Researcher: The site on the copper chaperone CopZ, from Sphingobacteriaceae, is a mostly helical surface where tyrosines and leucines lie among charged side chains. An antibody Fv has to accommodate both kinds of chemistry. Numbering runs sequentially along each chain.

Target: MVAVFKTNAEFRRDAMKIIQLLSGAYQGFTVSIDQEDEDRILRVEGDFFDVEDIINLLRYYGFNCVYFPCDW

Starting Fv: VH: QVQLVQSGAEVKKPGASVKVSCKASGYHNEEYFEHWVRQAPGQGLEYMGWIDPEEGTTNYAQKFQGRVTMTRDTSISTVYMEVRRLRSDDTAVYYCATFGPDSDVWGQGTLVTVSS VL: DIVMTQSPSSLSASVGDRVTITCRASQNSIPLMHWYQHEPGKAPKLLIYANGFLQGGVTSRFSGSGSGTDFTLTISTLQPEDFATYYCLQFSISSPTFGGGTKVDIK

Modeller: Every structure and binding effect here comes from computation, with no measurement behind it.

Researcher: In the first trial, what does heavy-chain Y32L with light-chain F53D do to the strength of the complex?

Modeller: It is predicted to weaken it. Heavy-chain Y32 rests against target G62, and light-chain F53 against target Q20. The variant has no reliable placement, so losing either ring could be responsible. The starting design remains the incumbent, our running best.

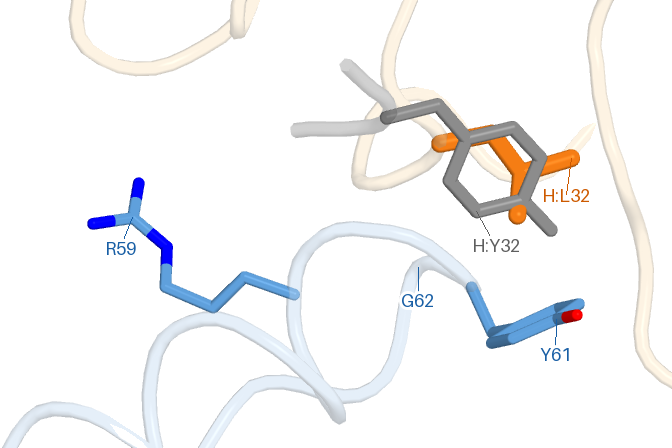
Heavy-chain Y32L near target R59, Y61 and G62, with old side chains gray, new ones orange and target residues blue. Each close-up shows one of several predicted models, with close polar atoms joined by dashes; the text follows the consensus of the predictions, so the two can differ.

Researcher: How do you rate heavy-chain P101L with light-chain I30R?

Modeller: Most likely neutral for predicted binding, so neither is kept. In CDR-H3, leucine trades proline's backbone hydrogen bond to target K17 and contact with F63 for packing against K17, L21 and Y61. The arginine keeps target A25, reaches Y26 and F29, and hydrogen-bonds to the F48 backbone. These extra contacts bring no net gain.

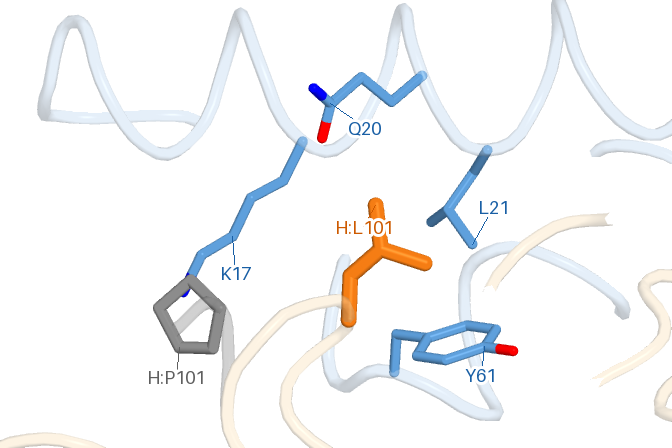
Heavy-chain P101L near target K17, L21 and Y61, with the old binder laid onto the new pose.

Researcher: What happens to binding with heavy-chain D52R/P101V?

Modeller: Predicted binding stays level, and the incumbent stands. Arginine replaces a salt bridge to target R59 with a nearby like charge. Valine retains the target K17 and F63 contacts and adds D14. That may offset the repulsion, or the bridge may matter little.

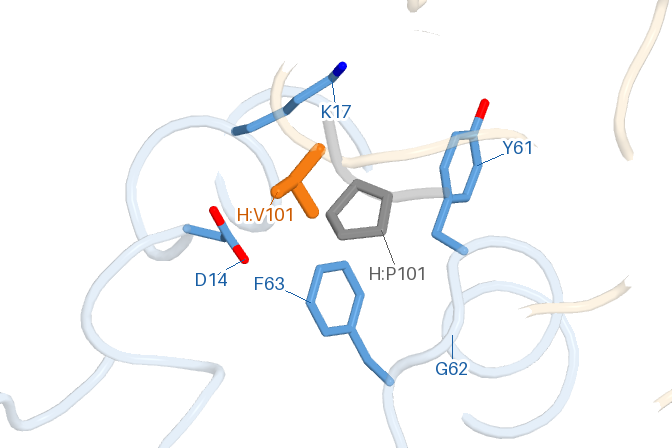
Heavy-chain P101V near target D14, K17 and F63.

Researcher: What does light-chain N51L do to the complex?

Modeller: It weakens it in the prediction and is dropped. This CDR-L2 asparagine only grazes target G24 and Q27, yet the leucine variant cannot be placed confidently. Contacts don't explain that; perhaps the loop needs a small polar residue here.

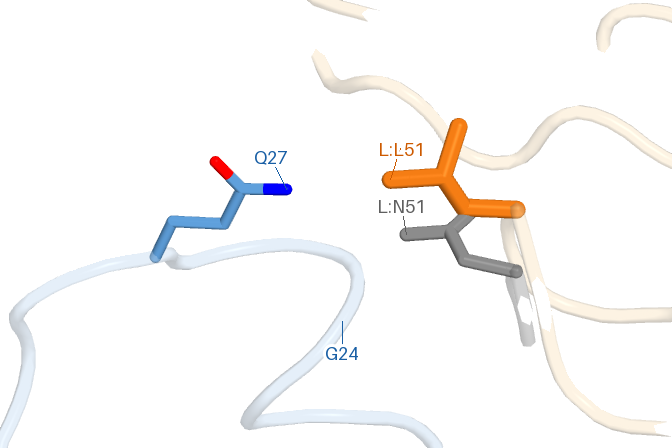
Light-chain N51L near target G24 and Q27.

Researcher: How would you rate light-chain P31K/F91Y/P96E?

Modeller: Strongly beneficial, by prediction, and it becomes the incumbent. Lysine keeps proline's contact with target A25. In CDR-L3, the ring at 91 shifts from target Y60 and Y61 to L57 and Y60, while E96 settles against Y60, which proline hardly reached. Heavy-chain F99 gains a backbone hydrogen bond to target G62, and heavy-chain P101 also meets G62. A snugger fit around Y60 is plausible, but no substitution can take sole credit.

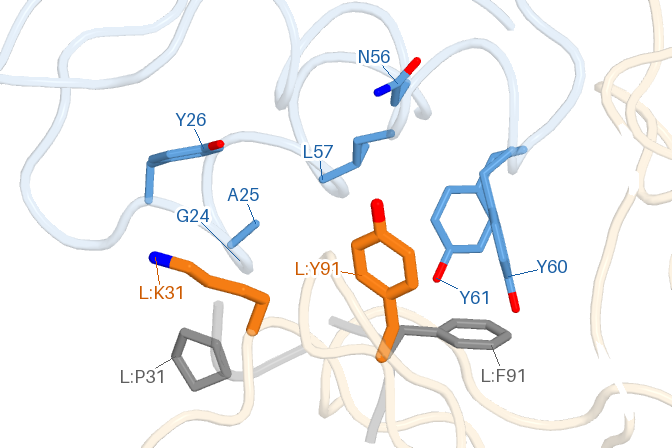
Light-chain F91Y and P31K near target A25, L57, Y60 and Y61.

Researcher: How does binding respond to heavy-chain E55S with light-chain L32F?

Modeller: It is expected to deteriorate sharply, so both go. Heavy-chain E55 only brushes target R59, whereas light-chain L32 nestles among target L21, G24, A25 and Y61. No dependable pose emerges. I suspect phenylalanine crowds that niche, though the pair doesn't isolate it.

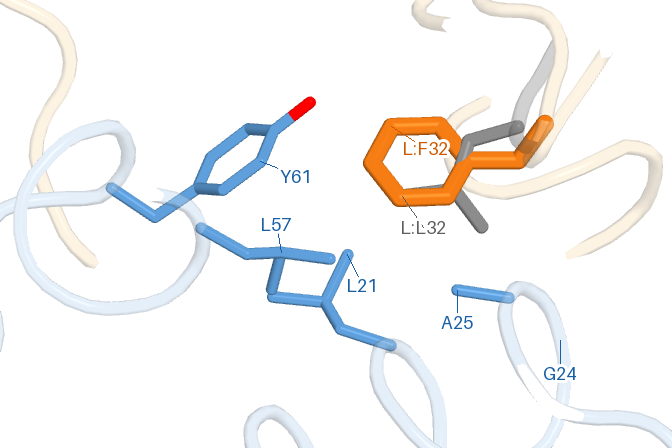
Light-chain L32F near target L21, G24, A25 and Y61.

Researcher: What does heavy-chain P101A do to the strength of the complex?

Modeller: Nothing notable is predicted, and proline stays. Alanine keeps target F63 but loses G62 and the backbone hydrogen bond to K17. Together with the leucine and valine variants, this suggests a tolerant position.

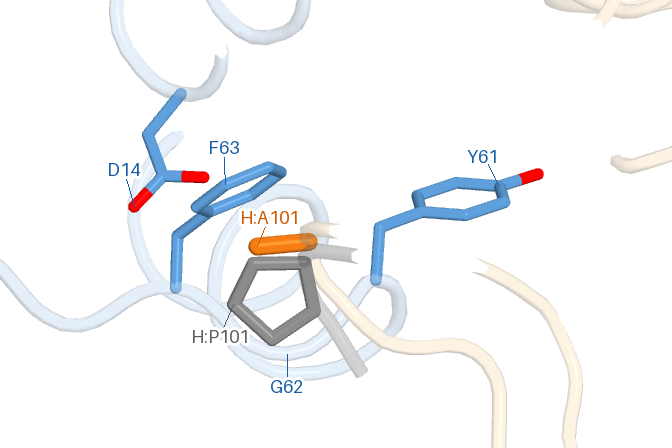
Heavy-chain P101A near target G62 and F63.

Researcher: What is your rating of light-chain K31Q/L32V/Y49V?

Modeller: Probably harmful to modelled binding, so they are discarded. Glutamine only skims target A25 and its surroundings. V32 holds target A25 and Y61 but loses L21 and G24. Framework V49 keeps target K17 but gives up tyrosine's packing and hydrogen bond with Q20. The shorter side chains seem to leave this helix poorly covered, despite new contacts elsewhere.

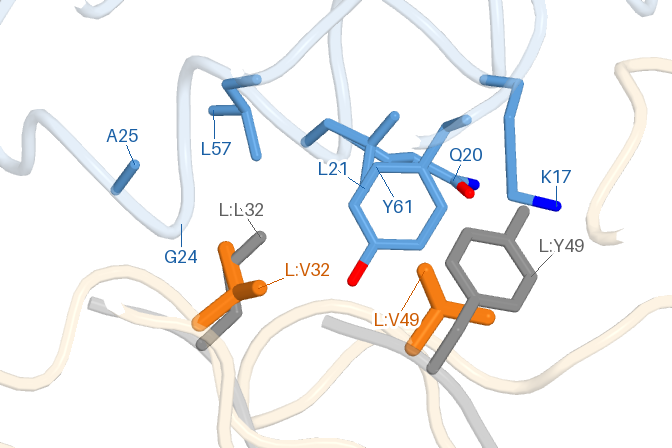
Light-chain L32V/Y49V near target K17, Q20, L21 and A25.

Researcher: What happens with heavy-chain F33L and light-chain S94M?

Modeller: Predicted binding improves, making this the incumbent. Leucine preserves phenylalanine's contacts with target R59 and Y60, and methionine reaches target N56, where serine had no steady partner. Light-chain L32 adds target L57, and light-chain N51 hydrogen-bonds to the target G24 backbone, although heavy-chain E54 loses its salt bridge to R59. Methionine's reach may help, but the two effects can't be separated.

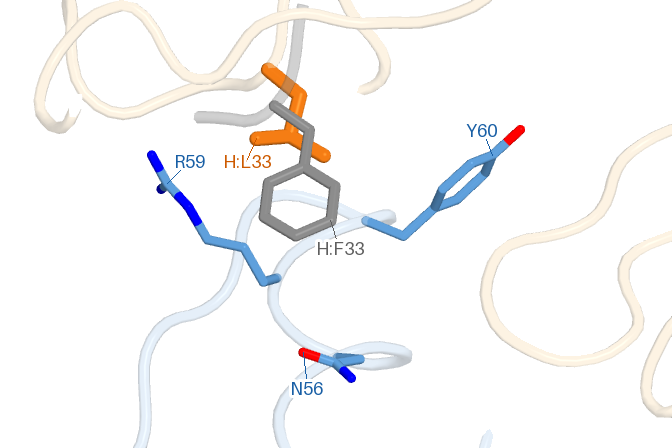
Heavy-chain F33L near target N56, R59 and Y60.

Researcher: What does heavy-chain L33Q with light-chain F53L/Y91L do to the complex?

Modeller: It weakens it greatly in the model, and none is kept. Heavy-chain L33 and light-chain Y91 both flank target Y60, while light-chain F53 covers target Q20. The new pose is too uncertain to read, but stripping nonpolar surface from both patches could be the cause.

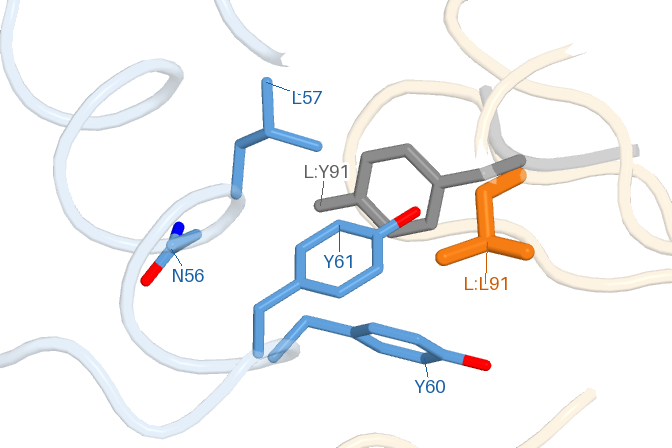
Light-chain Y91L near target L57, Y60 and Y61.

Researcher: How do you rate heavy-chain T57E?

Modeller: Neutral, as computed, so threonine stays. It has no stable target contact, whereas glutamate forms a salt bridge with target R59. Contacts with target Y60 and Y61 grow, but heavy-chain E31 and L33 let go of R59. With acidic partners already nearby, another may merely rearrange that arginine.

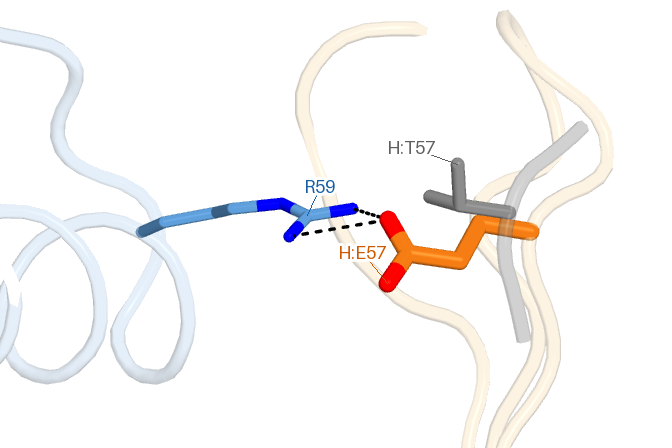
Heavy-chain T57E near target R59.

Researcher: What happens to binding with light-chain Y91L/I93Q/M94Y?

Modeller: A steep decline is predicted, and the incumbent holds. L91 touches target Y60 and Y61 but leaves L57. Q93 swaps packing against target D53 for a hydrogen bond, and Y94 loses methionine's contact with target N56. Light-chain L32 and Y49 also lose packing against target L21 and Q20, respectively, suggesting a looser fit beyond CDR-L3.

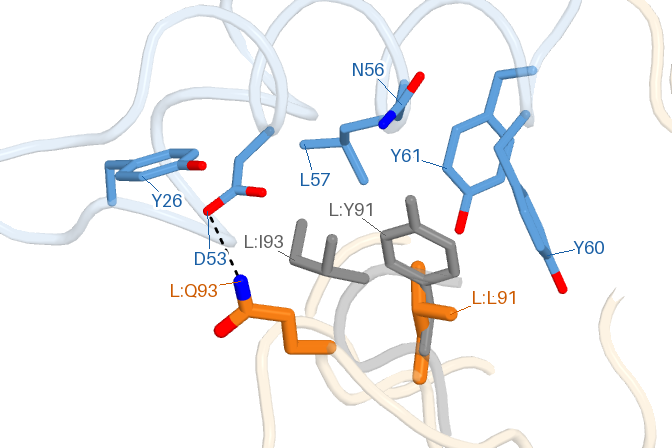
Light-chain Y91L/I93Q near target D53, L57, Y60 and Y61.

Researcher: What does light-chain L32I/Y91I do to the strength of the complex?

Modeller: The modelled complex is much weaker, so both are dropped. I32 retains target A25 and L57 but loses L21, G24 and Y61, while I91 keeps only Y60. Isoleucine branches close to the backbone, so shape probably matters here beyond hydrophobicity.

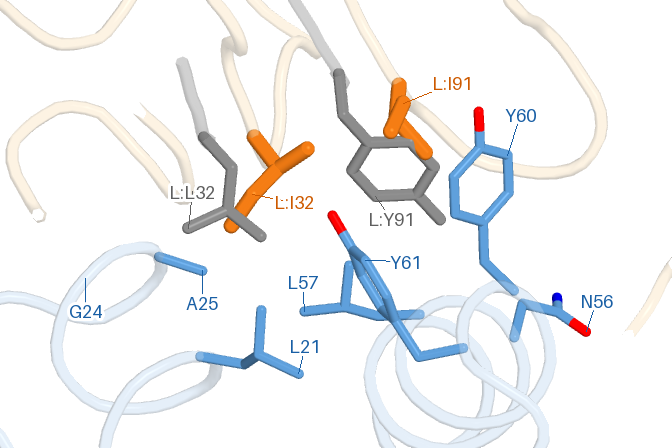
Light-chain L32I/Y91I near target L21, A25, L57, Y60 and Y61.

Researcher: How would you rate heavy-chain F99Y?

Modeller: Beneficial, the prediction says, and it becomes the incumbent. This CDR-H3 ring now contacts target Y61 as well as Y60. Heavy-chain Y47 gains a hydrogen bond to target Y60, while target R59 gains one from the heavy-chain E30 backbone and recovers its bridge with heavy-chain E54. Heavy-chain P101 loses target K17 and G62. The gain belongs to one added hydroxyl, perhaps through reseating the ring, since no hydrogen bond from it to the target appears.

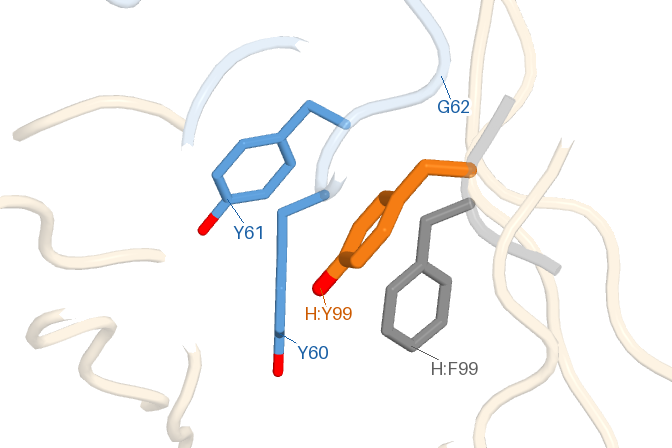
Heavy-chain F99Y near target Y60, Y61 and G62.

Researcher: What happens with heavy-chain E31N and light-chain F53L?

Modeller: Binding is expected to deteriorate, so neither is adopted. Heavy-chain N31 and its neighbour E30 lose their backbone hydrogen bonds to target R59. Light-chain L53 still meets target Q20, but light-chain Y49 and A50 lose packing against Q20 and L21, respectively. Either loosened patch could account for it.

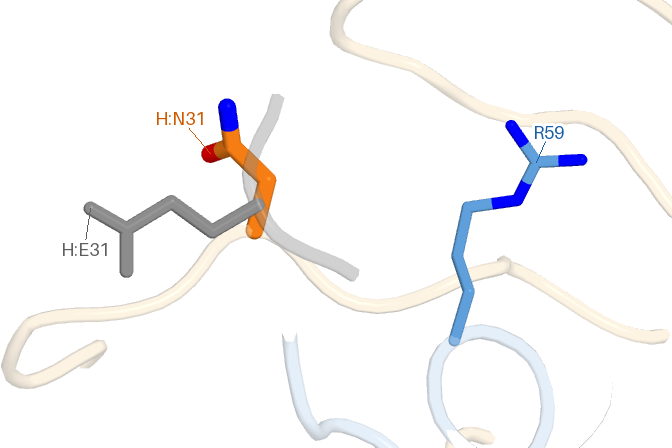
Heavy-chain E31N near target R59.

Researcher: Which design is best overall, and what does this target want?

Modeller: The best carries heavy-chain F33L/F99Y and light-chain P31K/F91Y/S94M/P96E, with a confident modelled interface and far better predicted binding than the start.

Final Fv: VH: QVQLVQSGAEVKKPGASVKVSCKASGYHNEEYLEHWVRQAPGQGLEYMGWIDPEEGTTNYAQKFQGRVTMTRDTSISTVYMEVRRLRSDDTAVYYCATYGPDSDVWGQGTLVTVSS VL: DIVMTQSPSSLSASVGDRVTITCRASQNSIKLMHWYQHEPGKAPKLLIYANGFLQGGVTSRFSGSGSGTDFTLTISTLQPEDFATYYCLQYSIMSETFGGGTKVDIK

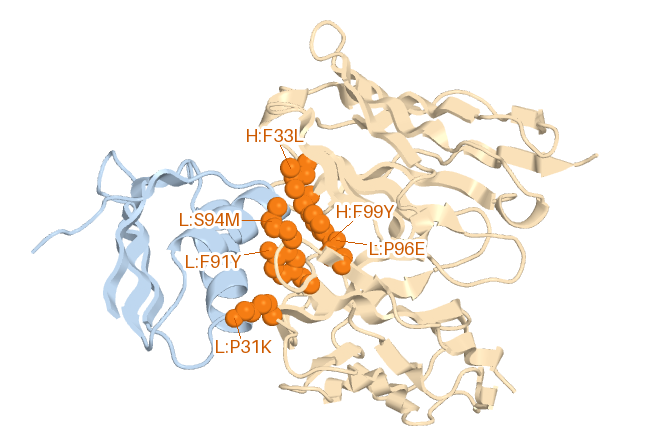
The final complex, target pale blue and binder pale orange, with side chains that differ from the start as orange spheres.

The predictions favor enclosing target Y60 and Y61 with rings and hydrogen-bonding groups: tyrosine at heavy-chain 99 and light-chain 91, supported by heavy-chain H35, Y47 and W50 and light-chain H34 and E96. Flexible nonpolar side chains, heavy-chain L33 and light-chain M94, border that cluster. Target R59 meets heavy-chain D52, E54 and the CDR-H1 backbone, and another acid adds nothing notable. The target surface from K17 to A25 appears to want light-chain L32, N51 and aromatic side chains at 49 and 53.

Heavy-chain 101 looks permissive. The predictions argue against leucine at light-chain 51 and, less firmly because those substitutions come in combinations, against reshaping light-chain L32 or removing the rings at light-chain 49, 53 and 91.